Designing a nanobody against a Neglectibacter timonensis sigma factor

The target is a sigma factor from Neglectibacter timonensis, or possibly one domain of it. Sigma factors direct bacterial RNA polymerase to promoters.

Target sequence: MVEKPKTAVLIQAARKGDRQAFTTLIGFYRQTLYATAMAITHNENNAMDAIQDTVLSMWEKLGSLKKPAYFKSWMTRILINRKLQVQVGHPAVENWGFR

Starting binder, a 116-residue nanobody: QVQLQESGGGLVQAGGSLRLSCAASGNTLIGYRLGWYRQAPGKEREFVAGIRGSRTVYADSVKGRFTISRDNAKNTVYLQMNSLKPEDTAVYYCAAQSLITREDYWGQGTQVTVSS

Here is the predicted structure of the unmutated complex.
Amino acid sequence: MVEKPKTAVLIQAARKGDRQAFTTLIGFYRQTLYATAMAITHNENNAMDAIQDTVLSMWEKLGSLKKPAYFKSWMTRILINRKLQVQVGHPAVENWGFR
Amino acid sequence: QVQLQESGGGLVQAGGSLRLSCAASGNTLIGYRLGWYRQAPGKEREFVAGIRGSRTVYADSVKGRFTISRDNAKNTVYLQMNSLKPEDTAVYYCAAQSLITREDYWGQGTQVTVSS
């Protein structure tokens, strides 16, 4: 039996704000995220940036997912549509630490 | 969610090198930002190095000597430590923070001792 019912349950929980369910769900799609990001960027560092931006965007945009069945295509669209931002020069100090 | 296990610590003479490894289980590291911290006796734990995507950050005291890296296929984070000094002596901890939950996960630590 395929474990697909786990995915649907996790998607529904994440849409209700369950951050742990979302984090688990990202793990199930790790290969898809990596393969797609590498196909777009052709560079492992850029792929990892794209993946992490996508993970954050997916969390913010979960309300736009109409049905759990569309999750993979919805995720892939967010990753493909990611835009590189032109960096605006200003004095910003980045705080690198675990909060 | 994720469990971290450090290895590679030990005793080394000043000027020497060590490579620390941190193996993760329970989840993939791609949803986490990662780092190394260290704690010397009687001192507070301090940041050593962090990695998120393509970006790396180092404490001033280790810049140019230490390199953080990751191998996503092995679900492992590394700290290459070169030109070691006695002041680098500490317990080194691997850390991961979920990008979404903001929860911190820590390894148990590995001792690095640098002798003159």

The site is mostly helical, running from target Arg19 to Leu56 and mixing nonpolar, polar and charged side chains. It also takes in a loop from Glu94 to Phe98. Numbering is sequential along each chain and follows no antibody scheme.

All structures and outcomes are computed, not measured, with effects on binding inferred from the interfaces of predicted complexes. Each design is compared with the baseline, the best design up to that point. The first baseline is the starting nanobody, which the model cannot place reliably on the target.

The first design has leucine in place of Val57, in the binder's CDR2 loop. The modelled interface is essentially unchanged. The side chain is longer and still nonpolar, but the binding position remains uncertain, and the substitution is set aside.

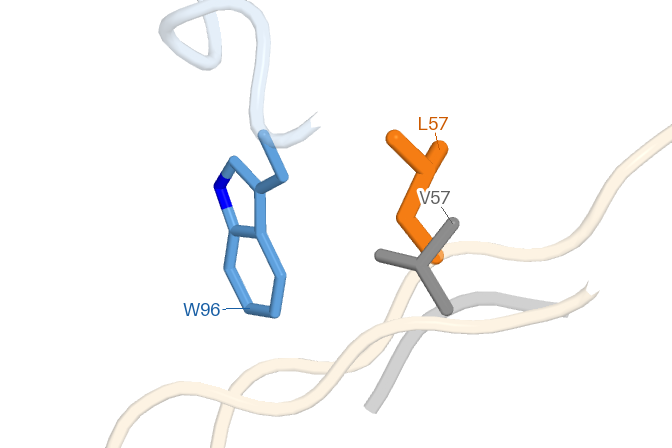
Leucine in place of binder Val57, with target Trp96; in the close-ups the old side chain is gray, the new one orange and target residues blue. These views use one predicted model apiece and draw its polar contacts as dashes; only those that persist from model to model count as bonds in the text.

Glutamate in place of Asp104, in the binder's CDR3, leaves the design about as likely to bind, by the model. The negative charge reaches slightly farther without settling the complex. Aspartate stays.

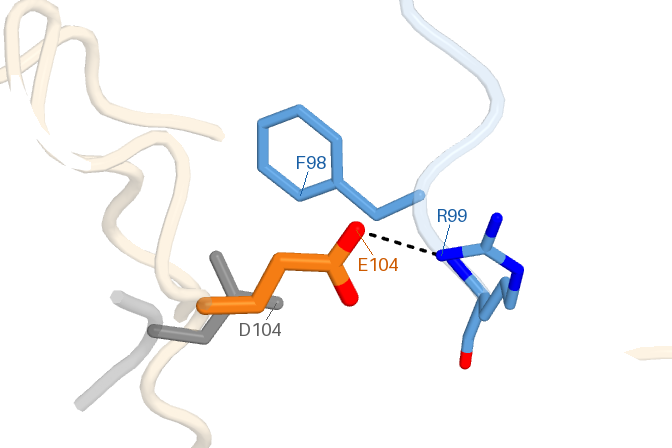
Glutamate in place of binder Asp104, with target Phe98 and Arg99.

With tryptophan in place of Arg102, also in CDR3, the modelled interface deteriorates. A flexible, charged side chain becomes a bulky aromatic one, but neither complex is defined well enough to show why that matters. Arginine is kept.

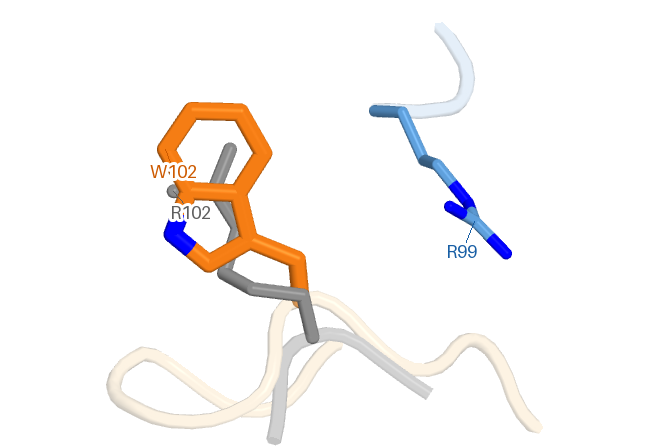
Tryptophan in place of binder Arg102, with target Arg99.

Arginine in place of Ile100, in the same loop, makes the design less likely to bind, by the model. A charge may be unwelcome at this nonpolar position, though there are no dependable contacts to confirm it. The baseline stands.

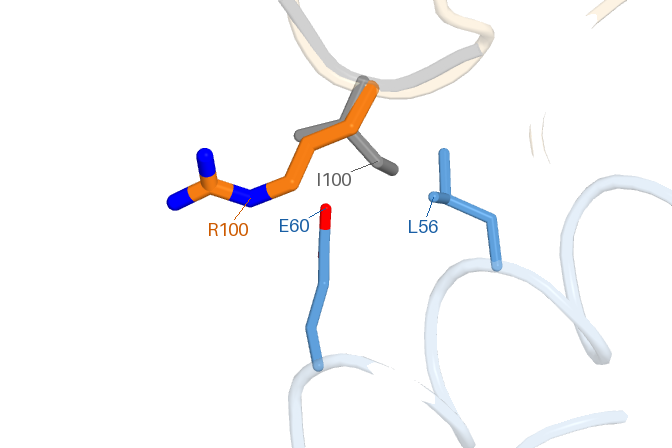
Arginine in place of binder Ile100, with target Leu56 and Glu60 and the old binder overlaid on the new pose.

The next design has valine in place of Gly53, in CDR2, and the modelled interface deteriorates. Valine needs more room than glycine and allows fewer backbone conformations. Either could matter while the placement is still unresolved, and glycine is retained.

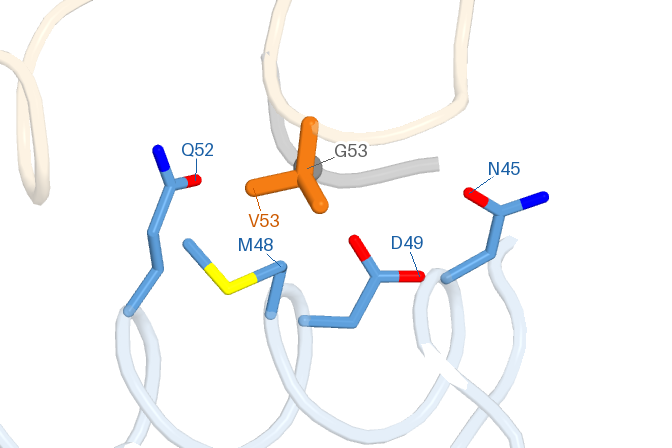
Valine in place of binder Gly53, with target Asn45, Met48, Asp49 and Gln52.

Asparagine in place of Gln97, in CDR3, makes no appreciable difference to the modelled interface. Shortening the amide side chain leaves the binding position as doubtful as before, and the substitution is dropped.

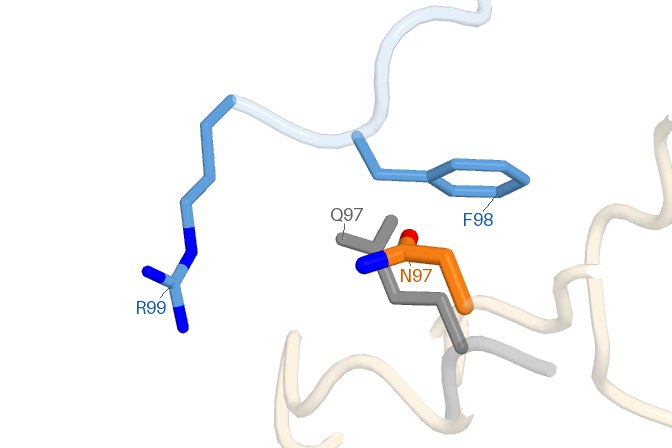
Asparagine in place of binder Gln97, with target Phe98 and Arg99.

With asparagine in place of Ser98, the next CDR3 residue, the modelled interface improves. The nanobody now takes a definite position, in which Asn98 forms a hydrogen bond with target Thr23. The amide reaches farther than serine's hydroxyl and can both donate and accept hydrogen bonds, which plausibly helps anchor the loop. This design becomes the baseline.

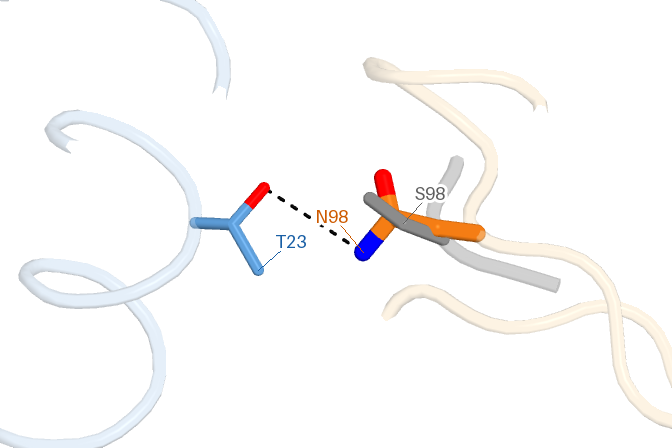
Asparagine in place of binder Ser98, with target Thr23.

Isoleucine in place of Leu99, in CDR3, leaves the design roughly as likely to bind, by the model. Leucine rests against target Gln52, whereas isoleucine lies against target Val55 and Leu56. One set of contacts seems to substitute for the other, and leucine stays.

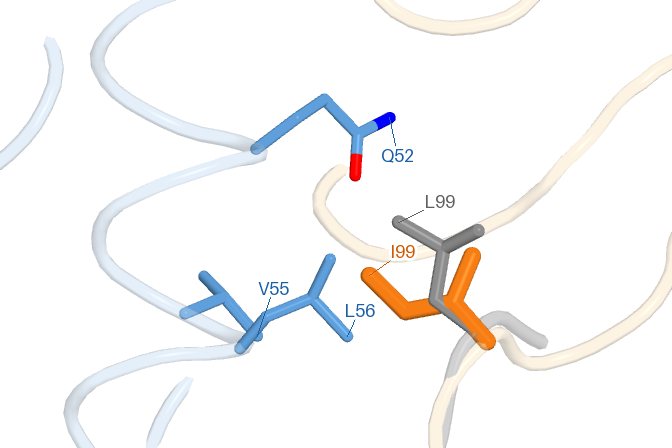
Isoleucine in place of binder Leu99, with target Gln52, Val55 and Leu56.

Valine in place of Gly31, in CDR1, makes the design much more likely to bind, by the model. Glycine only grazes target Gln52, while valine sets a nonpolar side chain against target Ile26. Nearby, binder Thr28 moves from target Arg30 to lie against target Thr23 and Ile26, and hydrogen-bonds to the Thr23 backbone. Two contacts are given up, binder Arg33 with target Phe98 and binder Arg52 with target Trp96. Covering a hydrophobic patch and reseating CDR1 appear to outweigh these losses. The new baseline carries Asn98 and Val31.

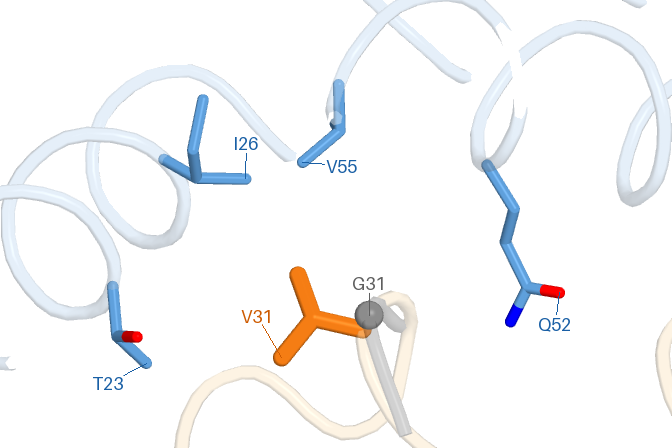
Valine in place of binder Gly31, with target Thr23, Ile26, Gln52 and Val55.

When the binder has histidine in place of Arg55, in CDR2, the modelled interface deteriorates. Arginine forms a salt bridge with target Asp53. Histidine, shorter and mostly uncharged, merely brushes target Asp49, and binder Thr28 also loses its hold on target Thr23 and Ile26. This acidic surface seems to suit a long, positive side chain, so arginine remains.

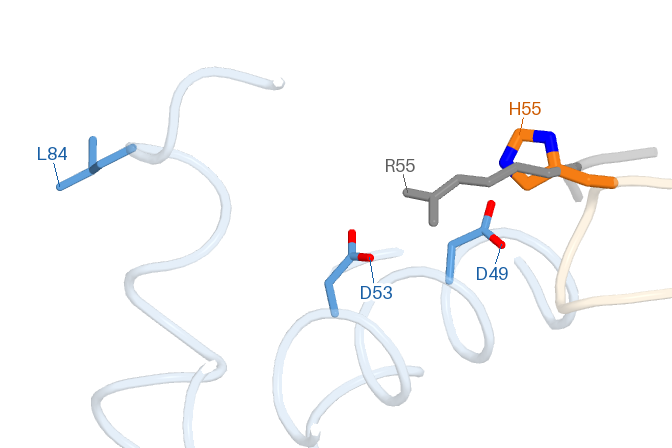
Histidine in place of binder Arg55, with target Asp49, Asp53 and Leu84.

With threonine in place of Ile100, the modelled interface deteriorates sharply. Isoleucine nestles against target Arg19, Phe22 and Val55, and its backbone hydrogen-bonds to Arg19. Threonine keeps that bond and the Phe22 contact and meets target Trp59, but loses the packing with Arg19 and Val55. Binder Arg70 reaches target Met48, while binder Thr28 loses its contacts with target Thr23 and Ile26. A smaller, polar side chain is probably a poor match for this largely hydrophobic surface, and it is not adopted.

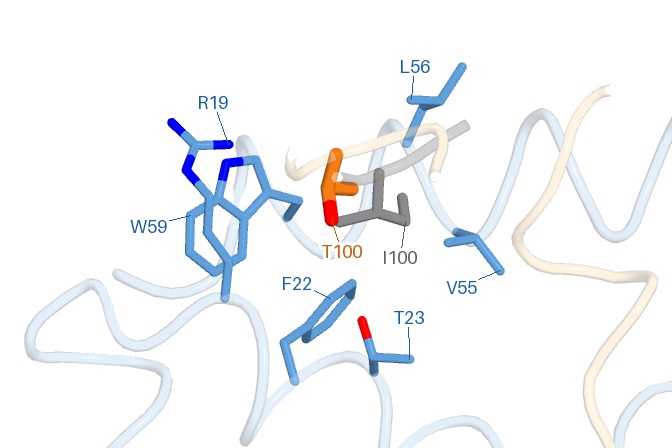
Threonine in place of binder Ile100, with target Arg19, Phe22, Thr23, Val55, Leu56 and Trp59.

Arginine in place of Tyr32, in CDR1, makes the design far less likely to bind, by the model. The tyrosine's backbone hydrogen bond to target Gln52 gives way to a salt bridge from arginine to target Glu94, and the pose shifts. Binder Thr28 lets go of target Thr23 and Ile26, as binder Asn27 bonds to the Thr23 backbone and binder Leu29 meets target Arg30 and Met48. The new charge pair evidently does not repay the rearrangement. Tyrosine stays.

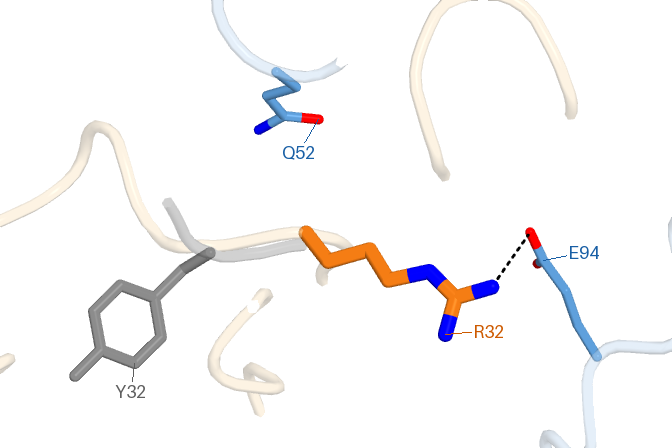
Arginine in place of binder Tyr32, with target Gln52 and Glu94.

Another design has phenylalanine in place of Ile100, and the modelled interface deteriorates. The backbone bond to target Arg19 survives, and the ring touches target Phe22, Val55, Leu56 and Trp59. Binder Val31 also gains target Thr23, and binder Arg52 gains target Trp96. However, the packing against Arg19 is lost, along with binder Thr28's contacts with target Thr23 and Ile26. Taken with arginine and threonine, this suggests that position 100 needs the right size and shape as well as nonpolar character. Isoleucine is retained.

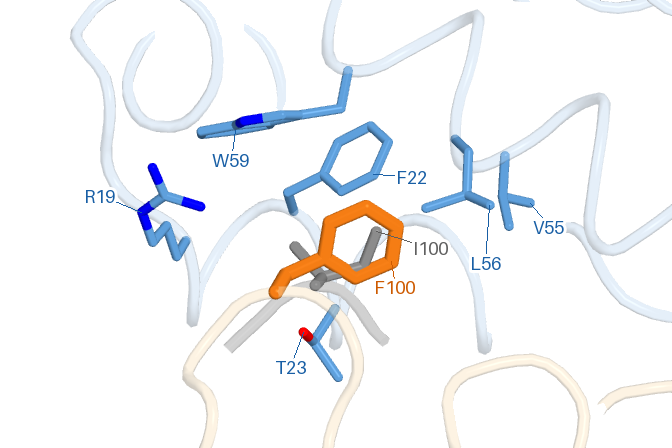
Phenylalanine in place of binder Ile100, with target Arg19, Phe22, Thr23, Val55, Leu56 and Trp59.

Proline in place of Val31 leaves the design less likely to bind, by the model. Valine's firm contact with target Ile26 becomes a glancing approach to target Thr23, Ile26, Gln52 and Val55. Binder Thr28 parts from target Thr23 and binder Ile30 from target Met48, although binder Arg52 and Arg70 pick up target Trp96 and Met48, respectively. Like glycine, proline probably cannot fill the space as valine does, and its ring also constrains the backbone. The baseline keeps valine.

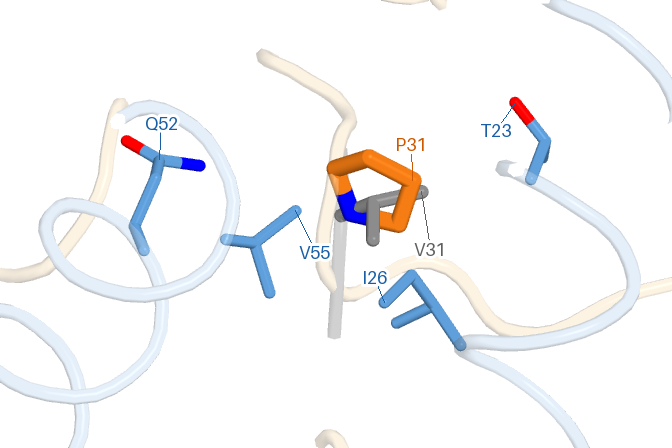
Proline in place of binder Val31, with target Thr23, Ile26, Gln52 and Val55.

With serine in place of Tyr32, the modelled interface deteriorates. Serine only skims target Gln52 and Phe98, and the backbone hydrogen bond to Gln52 disappears. Binder Thr28 again releases target Thr23 and Ile26, while binder Asn27 bonds to the Thr23 backbone and binder Leu29 moves against target Arg30 and Leu33. Both replacements for tyrosine disturb CDR1 similarly, so its ring may help hold the loop in shape. The baseline is unchanged.

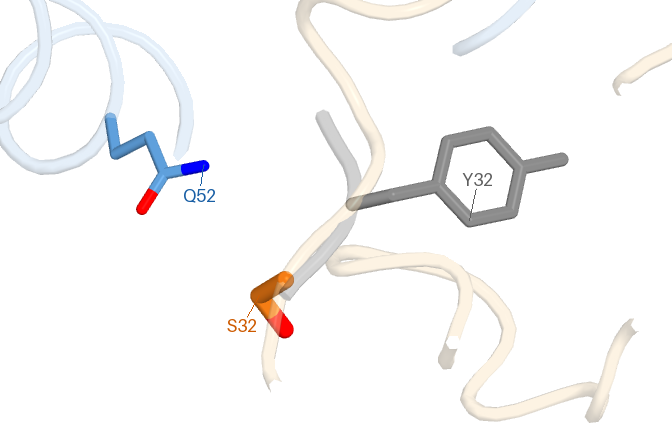
Serine in place of binder Tyr32, with target Gln52.

Valine in place of Asp104 makes the design more likely to bind, by the model. Aspartate has no consistent partner on the target, whereas valine sits against the ring of target Phe98. A nonpolar group plausibly suits that aromatic surface better than a carboxylate, which fits the earlier lack of gain from glutamate. Val104 joins Asn98 and Val31 in the baseline.

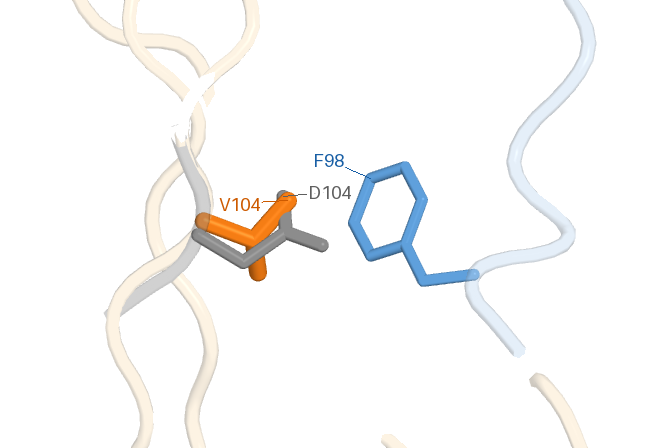
Valine in place of binder Asp104, with target Phe98.

With methionine in place of Ile30, in CDR1, the modelled interface holds about level. Both residues contact target Arg30, Met48 and Ile51 and make a backbone hydrogen bond to target Gln52. Methionine trades target Ile26 for Leu33, so the patch appears to accept either nonpolar shape. Isoleucine stays.

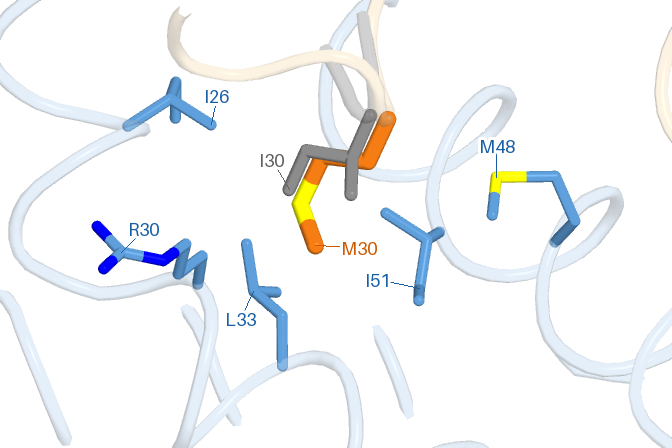
Methionine in place of binder Ile30, with target Ile26, Arg30, Leu33, Met48 and Ile51.

Leucine in place of Gly53 causes the modelled interface to deteriorate markedly. Glycine lies lightly against target Asn45, Met48, Asp49 and Gln52, while leucine presses on Met48 and Gln52. Binder Arg52, Ser54 and Arg55 make new contacts, including a salt bridge from Arg55 to target Asp49. Yet Ser54 loses its backbone bond to Asp49, binder Ile30 leaves target Met48, and binder Thr28 leaves target Ile26. Since valine also fared worse, the loop probably needs glycine's small size or flexibility to lie close to the helix. Glycine is kept.

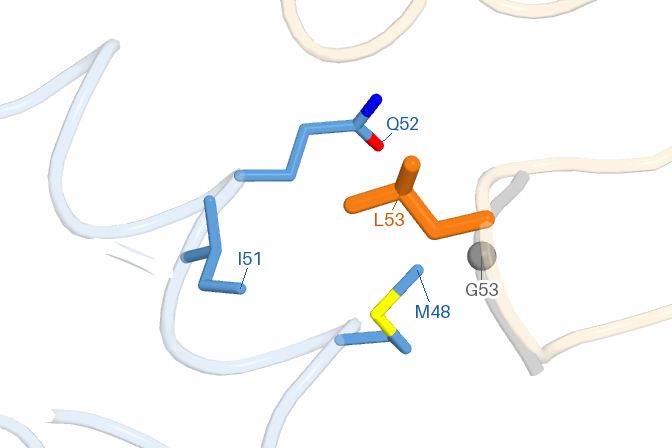
Leucine in place of binder Gly53, with target Met48, Ile51 and Gln52 and the old binder overlaid on the new pose.

Histidine in place of Gly50, in CDR2, makes the design less likely to bind, by the model. Glycine scarcely reaches target Trp96, whereas histidine lies against it, and binder Arg55 gains contact with target Asp49. But binder Phe47 loses its packing with Trp96, binder Tyr37 its hydrogen bond to the Trp96 backbone, and binder Arg52 its salt bridge with target Glu94. The added ring seems to take up room that the target loop needs, and it is not carried forward.

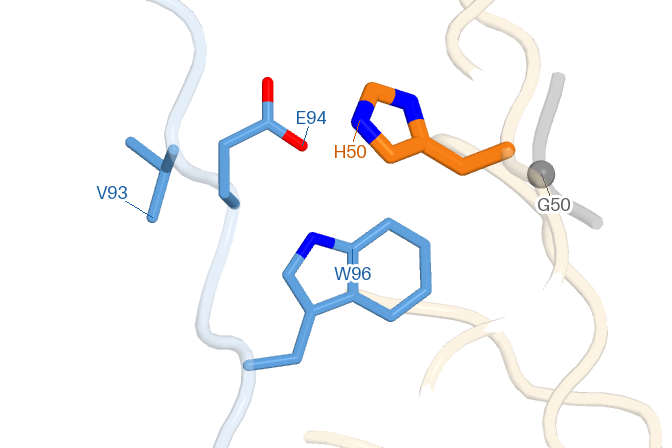
Histidine in place of binder Gly50, with target Val93, Glu94 and Trp96.

The best design overall has valine in place of Gly31, asparagine in place of Ser98 and valine in place of Asp104. By the model it is far more likely to bind than the starting nanobody, and its interface is predicted with confidence.

Final sequence: QVQLQESGGGLVQAGGSLRLSCAASGNTLIVYRLGWYRQAPGKEREFVAGIRGSRTVYADSVKGRFTISRDNAKNTVYLQMNSLKPEDTAVYYCAAQNLITREVYWGQGTQVTVSS

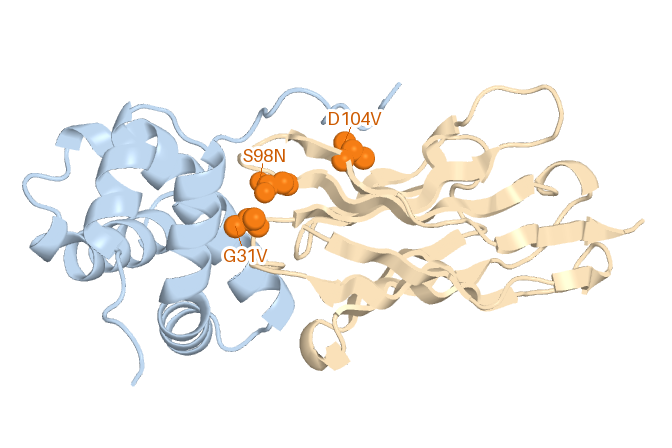
The whole final complex, with the target pale blue, the binder pale orange and the side chains that differ from the start as orange spheres.

On this target, the predictions favor medium-sized nonpolar side chains against the helices. Binder Val31 covers target Ile26 and Val55, binder Ile100 fits against target Arg19, Phe22 and Val55, and binder position 30 takes isoleucine or methionine beside target Met48 and Ile51. Polar contacts hold this packing in place: binder Asn98 bonds to target Thr23, the backbones of binder Ile30 and Tyr32 to target Gln52, and binder Ser54 to target Asp49. The acidic residues are met by arginines, with binder Arg52 and Arg55 at target Asp53, and binder Arg33 and Arg52 at target Glu94. The target loop is offered mainly nonpolar and aromatic surfaces, binder Phe47 and Val57 for its Trp96, and binder Tyr37, Val104 and Trp106 for its Phe98.

The predictions disfavor added bulk at binder Gly50 and Gly53, a polar or oversized residue at position 100, proline at 31, and giving up Tyr32 or Arg55. Many of these substitutions also pull binder Thr28 away from target Thr23 or Ile26, so the favored designs are those that add a contact while leaving CDR1 seated on the helices.